# Editing a nanobody against a bacterial J domain-containing protein

Target, a bacterial J domain-containing protein: MKMNRYQEITAARKLLEIPETATMASIKSSYKRLLTKWHPDKCGEDREKCNEMTRKIVSAYQTILEYCRQYQYSFSEEAVKRHLSPEQWWLEHFGDDPLWGNDMKRK

Starting nanobody (numbered sequentially, not by an antibody scheme): QVQLVESGGGSVQPGESLRLSCQASGRNFILAPLAWYRQAPGKQRELVARINALDIAIYGDSAWGRFTISRDNTRNTVYLQMTSLNVEDTAVYYCNGLAVSWDDFDTFYDYWGRGTQVTVSS

Structure prediction before any mutation:
């Protein structure tokens, strides 16, 4: 199958009202906000239109989650340092864990 | 709970066409992508086609150019139009859907039909 994957992901991203870069937390926040807005019992539109929108929102969210799940994250020192703030101790704290930290320290 | 029921399978000769249908039913769920998978004897189950609620379709290699997936949201039905069938298309065809419930819309659940047999033989 040779779908334009960029177009598929971009349509989903725009429907979820997510900018071109986003955290998982903000993606989930947009999903929940939109799903609540279009809930068939609460939305200001007719029920069929609200049902259509909820199906689209869930489908778009699934598309974004699939993209994120397949994404190859870099755990190199350079990549990790680019995303850490000075106050973000999570990776360094878990880096000392004997089960987790040995793999991270060997980079 | 979601139930998926396939129909339209049968025996055909090479070169003929078939149209499979899958009807979804249930309450308190949002059914997003719908798909057709197939499994031939002795082979692993493989994706035939998938369609999301934005009407974007993805096809497996074996279906490319010959099969068309579509959905009718007013009937909660997904279709697979198969053309130019050959012996290698003999398999059980399964309907698959991913859904969330309004009670737990953070978690996707897989639902599968029982399958419908397609047999292509001369």
């Amino acid at each position: 199958m040779k779908m334009n994957r960029y177009q598929e992901i971009t349509a989903a991203r725009k429907l979820l009202e997510i900018p071109e870069t986003a955290t998982m937390a903000s993606i989930k926040s947009s999903y929940k906000r939109l799903l609540t807005k279009w809930h068939p019992d609460k939305c200001g539109e007719d029920r069929e239109k609200c049902n259509e929108m909820t199906r689209k929102i869930v489908s778009a969210y699934q598309t974004i989650l699939e993209y994120c799940r397949q994404y190859q994250y870099s755990f190199s020192e350079e990549a990790v340092k680019r995303h850490l703030s000075p106050e973000q101790w999570w990776l360094e704290h878990f880096g000392d864990d004997p089960l987790w930290g040995n793999d991270m320290k060997r980079k | 709970q979601v139930q998926l029921v396939e129909s339209g399978g049968g025996s055909v000769q090479p070169g003929e066409s078939l149209r499979l249908s899958c009807q979804a039913s249930g309450r308190n769920f949002i059914l997003a992508p719908l798909a057709w998978y197939r499994q031939a004897p002795g082979k692993q189950r493989e994706l035939v086609a998938r369609i999301n609620a934005l009407d974007i379709a993805i096809y497996g290699d074996s279906a490319w150019g010959r099969f068309t997936i579509s959905r009718d949201n007013t009937r909660n039905t997904v279709y697979l139009q198969m053309t130019s069938l050959n012996v290698e298309d003999t398999a059980v065809y399964y309907c698959n859907g991913l859904a969330v419930s309004w009670d737990d819309f953070d978690t996707f659940y897989d639902y599968w039909g029982r399958g419908t047999q397609v047999t292509v033989s001369s």

All structures and outcomes below were predicted by computation, and none was measured in an experiment.

## 1. A53R and F108M

With A53R in CDR2 and F108M in CDR3, the variant came out far behind the starting design in the prediction. Ala53 had rested against target Arg55, its backbone hydrogen-bonded to Ser59, while Phe108 had covered target Val58, Tyr61, Gln62 and Leu65. No reliable binding arrangement emerged. A long cation beside target Arg55 and the loss of a flat ring were both plausible causes.

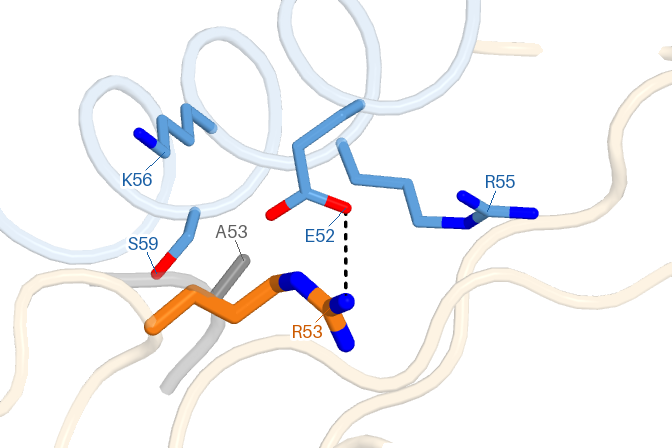
A53R near target Glu52, Arg55, Lys56 and Ser59, with the old side chain gray, the new one orange and target residues blue. Here and below, any dashes link polar atoms that lie close in one sampled model; some don't hold up in repeat predictions, and the text doesn't count them.

## 2. I30V and W102L

Combining I30V in CDR1 with W102L in CDR3 put the variant well behind the start. Ile30 had touched target Thr54, Arg55 and Val58, and Trp102 had spanned target Leu35, His39, Pro40 and Thr54. The variant could not be placed with confidence. Both edits shrank hydrophobic side chains, perhaps leaving too little surface to bury.

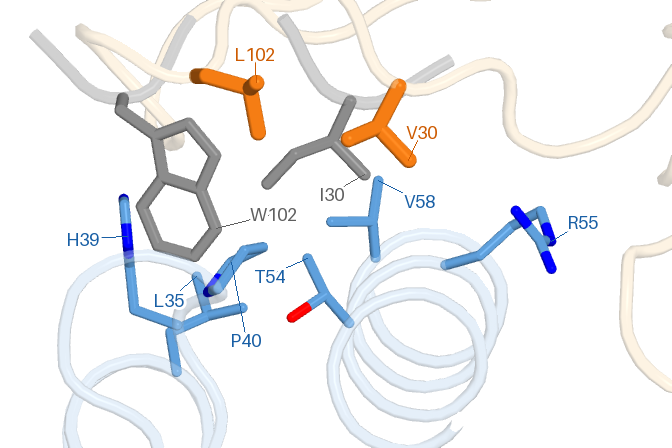
I30V and W102L with target Leu35, His39, Pro40, Thr54, Arg55 and Val58.

## 3. P33I and L54G

The prediction for P33I in CDR1 with L54G in CDR2 fell far behind the start. Pro33 had leaned on target Gln62, and Leu54 on target Lys56. The new complex was too uncertain to read. Glycine removed a packing side chain, and both edits may have loosened their loops.

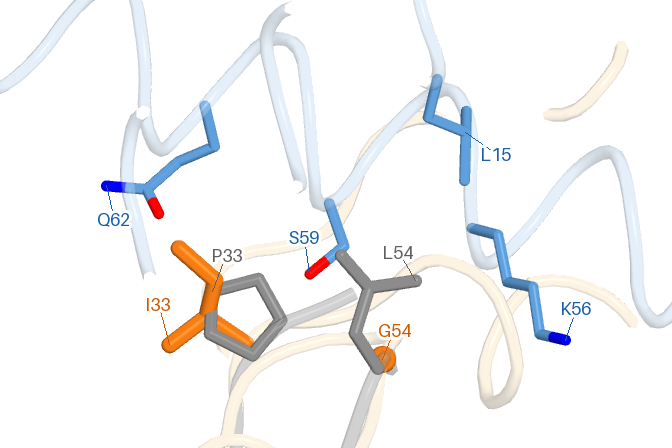
L54G and P33I, overlaid on the earlier design's pose, with target Leu15, Lys56, Ser59 and Gln62.

## 4. Y59R and V100S

Y59R in CDR2 and V100S in CDR3 together came out behind the start. Tyr59 had only grazed target Met1, whereas Val100 had sat against target Val58. No dependable pose was found. Serine would be a poorer partner for that valine, though the added arginine could also have mattered.

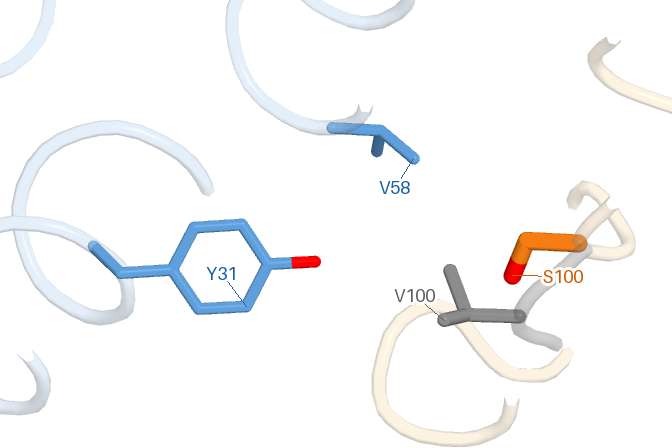
V100S beside target Tyr31 and Val58.

## 5. L31F and R50F

The variant carrying L31F in CDR1 and R50F in CDR2 finished a long way behind the start. Leu31 had brushed target Arg55, and Arg50 had formed a salt bridge with target Glu66. Its position on the target was unresolved. Phenylalanine could not replace that charge pair, and either new ring might have crowded its surroundings.

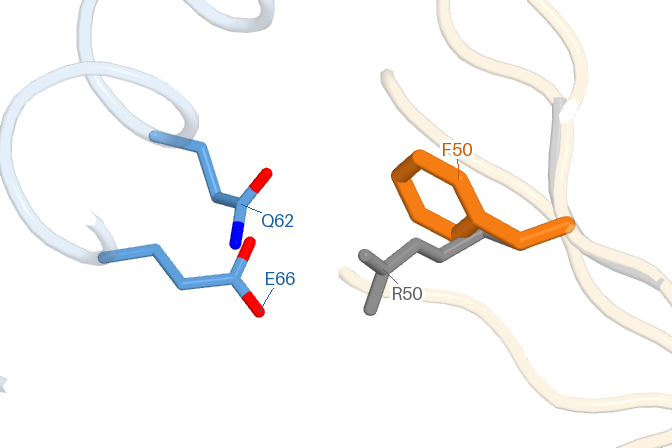
R50F, overlaid on the earlier design's pose, with target Gln62 and Glu66.

## 6. P33N and L54Y

P33N with L54Y came out ahead in the prediction and became the best design so far. Where proline had simply touched target Gln62, Asn33 hydrogen-bonded to both Ser59 and Gln62. Tyr54 kept leucine's contact with target Lys56 and extended to Leu15, Ser59 and Ala60. The amide seemed to suit the polar helix surface, and the ring to fill more space, but their contributions could not be separated. Elsewhere, binder Trp102 left target Leu35, and binder Phe108 left target Leu65.

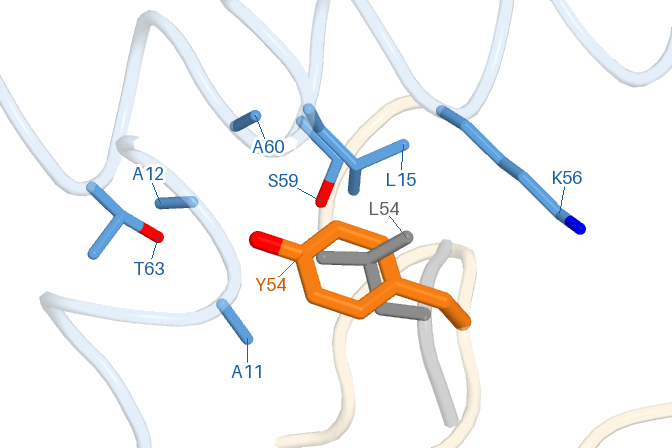
L54Y among target Ala11, Ala12, Leu15, Lys56, Ser59, Ala60 and Thr63.

## 7. A53D and F108L

Adding A53D and F108L left the variant far behind the best design so far. Ala53 had still adjoined target Arg55 and Ser59, and Phe108 had lain across target Val58, Tyr61 and Gln62. No trustworthy complex resulted. Both charges had now fared badly at binder position 53, suggesting limited room, but each had been paired with removal of the ring at 108.

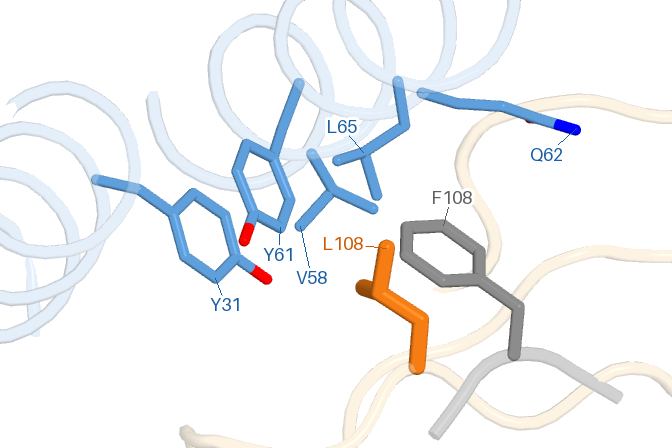
F108L with target Tyr31, Val58, Tyr61, Gln62 and Leu65.

## 8. I30Y and I58W

In the prediction, I30Y with the CDR2 edit I58W landed behind the best design so far. Tyr30 retained isoleucine's contact with target Arg55, reached Thr54 and hydrogen-bonded to Asn51. Trp58, however, gave up isoleucine's packing against target Glu8 and scarcely met Lys2. Binder Trp102 also lost target Thr54. These losses may have outweighed the tyrosine's new contacts.

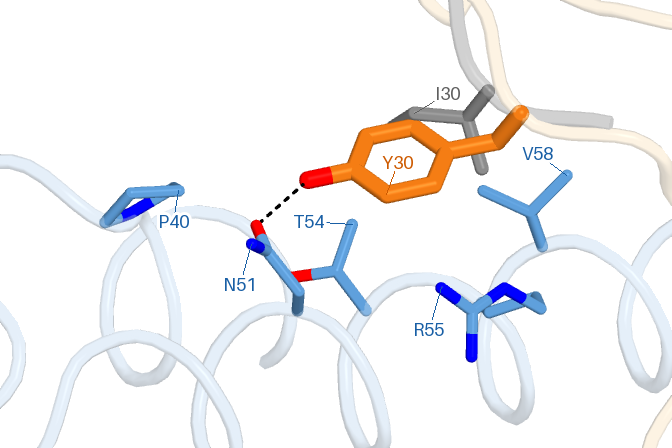
I30Y with target Pro40, Asn51, Thr54, Arg55 and Val58.

## 9. A32V and N33D

The CDR1 pair A32V and N33D came out about level with the best design so far and was not kept. Val32 touched target Val58 and Ser59, just as alanine had. Asp33 held the hydrogen bond to target Ser59, lost the one to Gln62 and brought its negative charge near Glu8. Wider packing by binder Tyr54, onto target Ala11 and Ala12, may have compensated.

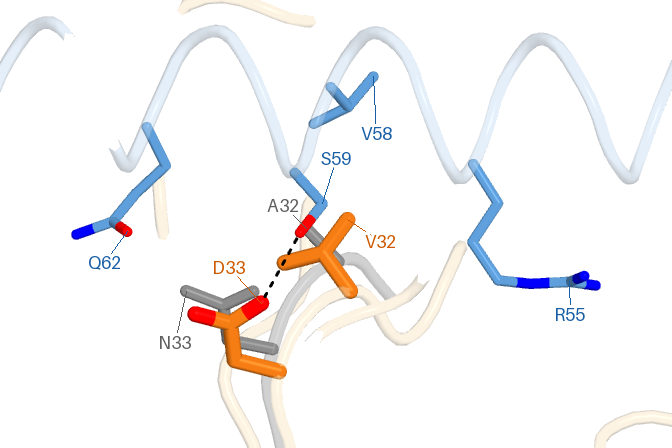
A32V and N33D beside target Arg55, Val58, Ser59 and Gln62.

## 10. A32N and N33L

A32N with N33L dropped far behind the best design so far, and no credible pose remained. Asparagine put a polar group where Ala32 had met target Val58, while leucine removed Asn33's side-chain hydrogen bonds to target Ser59 and Gln62. Together with the isoleucine and aspartate variants, this suggested that binder position 33 preferred a short polar side chain to a bulky hydrophobic one.

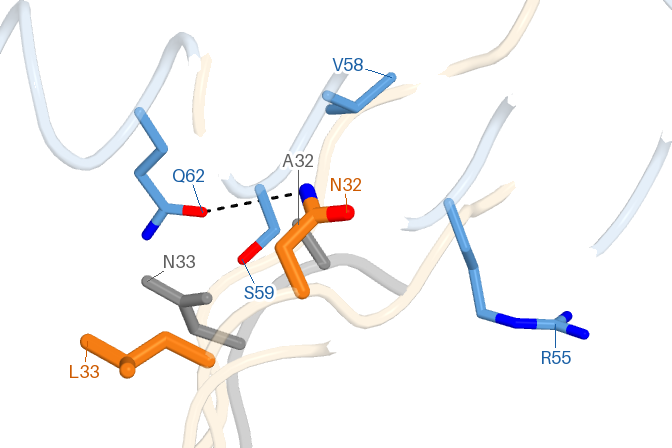
A32N and N33L beside target Arg55, Val58, Ser59 and Gln62.

## 11. I56F and Y59F

The CDR2 edits I56F and Y59F moved the variant ahead in the prediction, and both were carried forward. Phe56 met target Met3 and Glu8, as isoleucine had, while Phe59 lost tyrosine's contact with target Lys2 and found no stable partner. These contacts did not explain the gain. Farther away, binder Phe105 picked up target Lys32 and binder Phe108 regained target Leu65, so the nanobody may have settled differently.

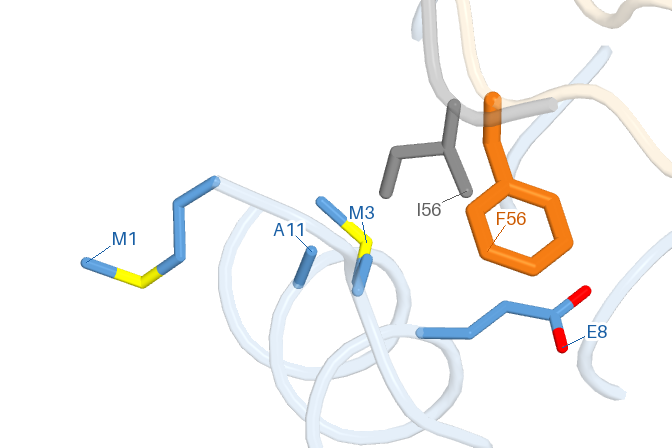
I56F with target Met1, Met3, Glu8 and Ala11.

## 12. N52L and F108H

N52L in CDR2, paired with F108H, came out neither ahead nor behind, so the best design so far stood. Asn52 had skimmed target Ser59 and Thr63; leucine lay against Glu8 instead. His108 lost phenylalanine's contacts with target Val58 and Leu65, but stayed on Tyr61 and Gln62 and hydrogen-bonded to the latter. A smaller, polar ring therefore seemed tolerable. Binder Arg50's salt bridge to target Glu66 disappeared.

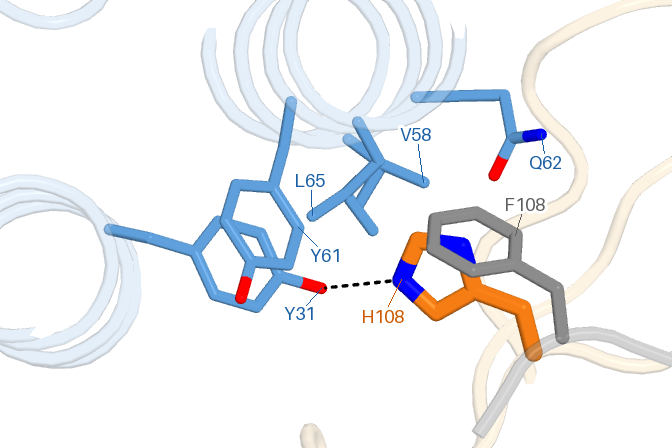
F108H with target Tyr31, Val58, Tyr61, Gln62 and Leu65.

## 13. N52T and L98K

With N52T and the CDR3 edit L98K, the prediction came out ahead, giving a new best design so far. Thr52 exchanged asparagine's faint contacts for packing against target Glu8. Lys98 rested on target Gln62 as leucine had, presumably through its hydrocarbon stem. Binder Ala32 and Asn33 also closed onto that glutamine, with Asn33 adding a backbone hydrogen bond, which may have helped. Binder Arg50 lost target Glu66 and paired with Glu8. Leu52 had also reached Glu8 without an overall gain, so that contact alone was an unlikely explanation.

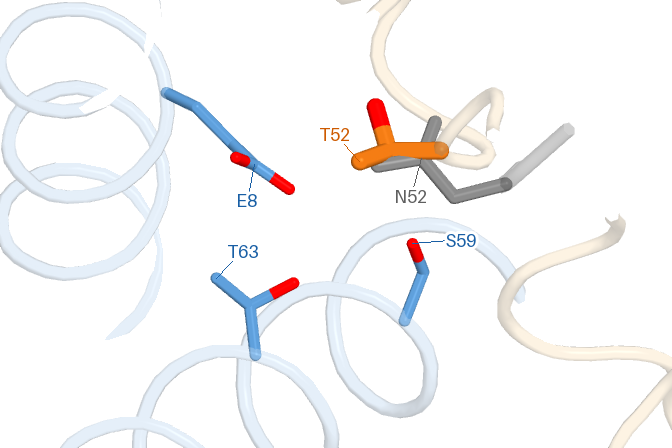
N52T near target Glu8, Ser59 and Thr63.

## 14. Y54D and F105L

Y54D with F105L in CDR3 came out behind the best design so far. Tyr54 had been wedged between two target helices, touching Glu8, Ala11, Ala12 and Leu15 on one and Lys56, Ser59 and Ala60 on the other, with hydrogen bonds to Thr63 and the Glu8 backbone. Aspartate offered only a salt bridge to target Lys56. Leu105 kept target Tyr31 and Leu35 but lost His39 and Val58. The charge pair apparently could not make up for losing both rings.

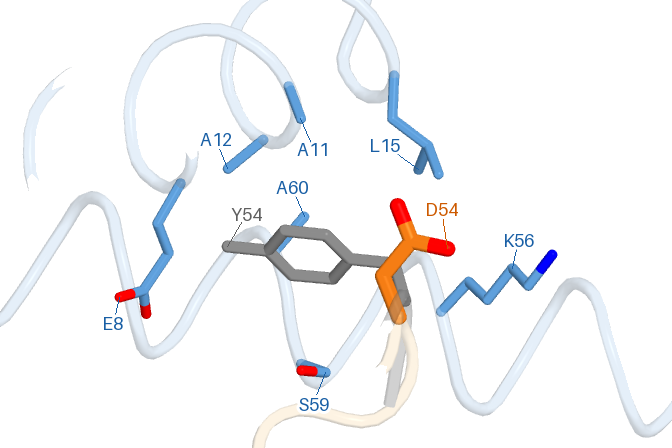
Y54D among target Glu8, Ala11, Ala12, Leu15, Lys56, Ser59 and Ala60.

## 15. Y54M and F56H

The prediction also placed Y54M with F56H behind the best design so far. Met54 reached target Ala12, Leu15 and Lys56 but lacked tyrosine's hydrogen bonds and breadth. Phe56 had by now lain along target Gln7, Glu8 and Ala11; histidine touched Met3 and Glu8. Reduced coverage of this helix was a likely cause, and hydrophobicity alone seemed insufficient at binder position 54.

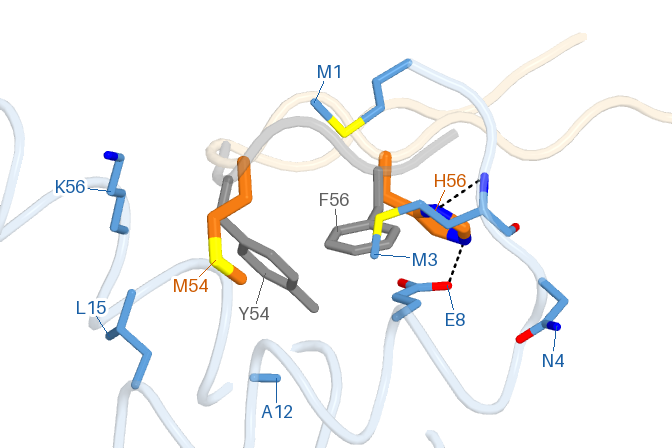
Y54M and F56H with target Met1, Met3, Asn4, Glu8, Ala12, Leu15 and Lys56.

## 16. A32V and F105N

A32V, this time with F105N, ended far behind the best design so far. Val32 kept target Val58 and traded Gln62 for Ser59. Asn105 preserved the backbone hydrogen bond to target Tyr31, stayed on Leu35 and bonded to Lys32, but lost the ring's packing on Tyr31, His39 and Val58. Binder Arg50 also lost its salt bridge to target Glu8. Since A32V had been tolerated in variant 9, F105N was the likelier cause, although the background had changed.

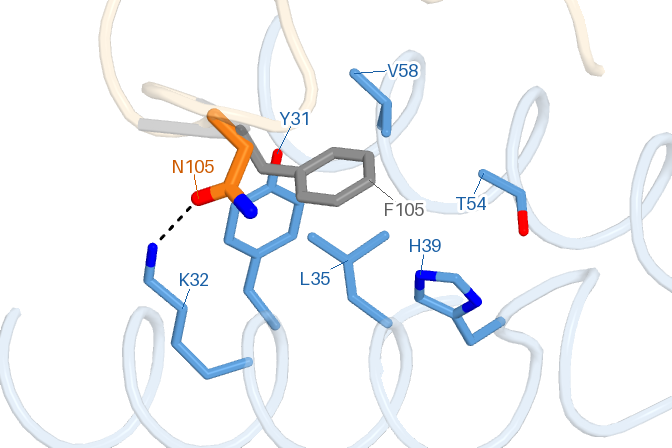
F105N with target Tyr31, Lys32, Leu35, His39, Thr54 and Val58.

## 17. F59L and F108Y

F59L and F108Y left the prediction roughly even with the best design so far, and neither was retained. Leu59, like phenylalanine, hardly reached target Met1. Tyr108 preserved the packing on target Val58, Tyr61, Gln62 and Leu65, adding hydrogen bonds to Tyr31 and the backbone of Val58 and Gln62. These brought no evident gain, perhaps because burying a hydroxyl costs its bonds to water.

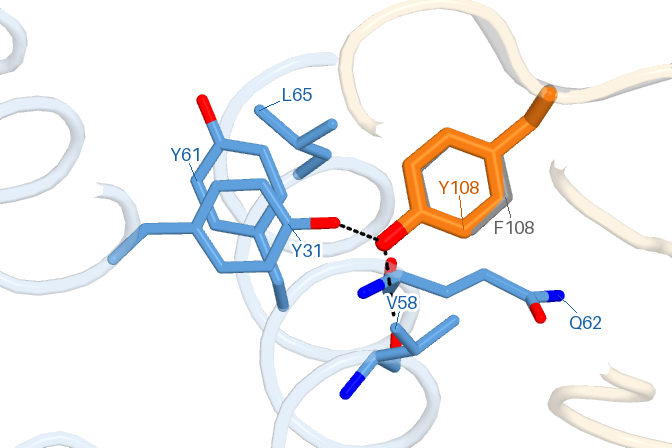
F108Y with target Tyr31, Val58, Tyr61, Gln62 and Leu65.

## 18. A32M and Y54I

For A32M with Y54I, the prediction was far behind the best design so far, with no reliable placement on the target. Methionine may have been too long for the spot where Ala32 met target Val58 and Gln62. Isoleucine could supply neither Tyr54's hydrogen bonds nor its flat surface between the target helices.

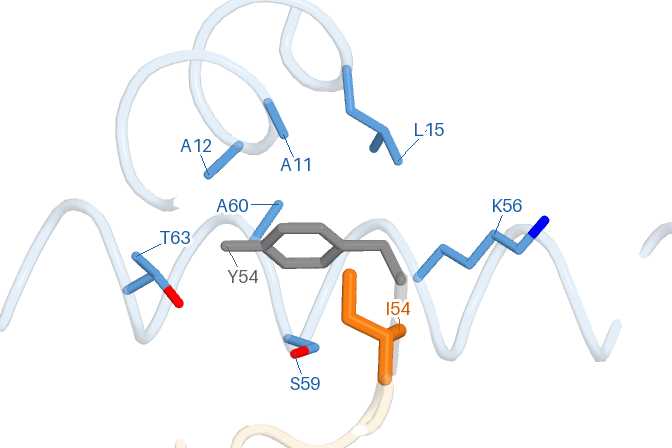
Y54I among target Ala11, Ala12, Leu15, Lys56, Ser59, Ala60 and Thr63.

## What the predictions favored

Variant 13 was the overall best, carrying P33N, N52T, L54Y, I56F, Y59F and L98K. It came out far ahead of the starting design, with a confidently predicted interface.

Final sequence: QVQLVESGGGSVQPGESLRLSCQASGRNFILANLAWYRQAPGKQRELVARITAYDFAIFGDSAWGRFTISRDNTRNTVYLQMTSLNVEDTAVYYCNGKAVSWDDFDTFYDYWGRGTQVTVSS

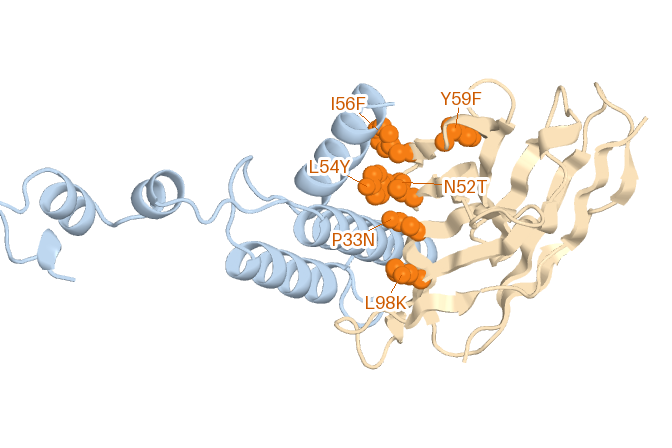
The final complex, with the target pale blue, the binder pale orange and side chains that differ from the start as orange spheres.

Because edits came in pairs, preferences at individual positions remained inferences. The predictions favored tyrosine at binder position 54, spanning the target helices around Ala12 and Ala60 and hydrogen-bonding to both. Binder Thr52, Phe56 and Ile58 gathered around target Glu8, with binder Arg50 supplying a countercharge.

Along the target helix from Arg55 to Gln62, the predictions favored a short hydrogen-bonding side chain at binder position 33 and small ones at 32 and 53. Binder Ile30 and Val100 gave target Val58 hydrophobic partners.

In CDR3, aromatic rings were favored: Trp102 against target His39 and Pro40, Phe105 against target Tyr31 and Leu35, and phenylalanine, tyrosine or histidine at 108 against target Tyr61 and Gln62. Binder Asp106 paired with target Lys32.

The predictions argued against replacing the rings at binder positions 54, 102, 105 and 108 with nonaromatic side chains, and against charge at 53, bulky hydrophobes at 33, or asparagine or methionine at 32. Extra hydrogen bonds or salt bridges did not by themselves ensure a better predicted design, especially when packing was lost.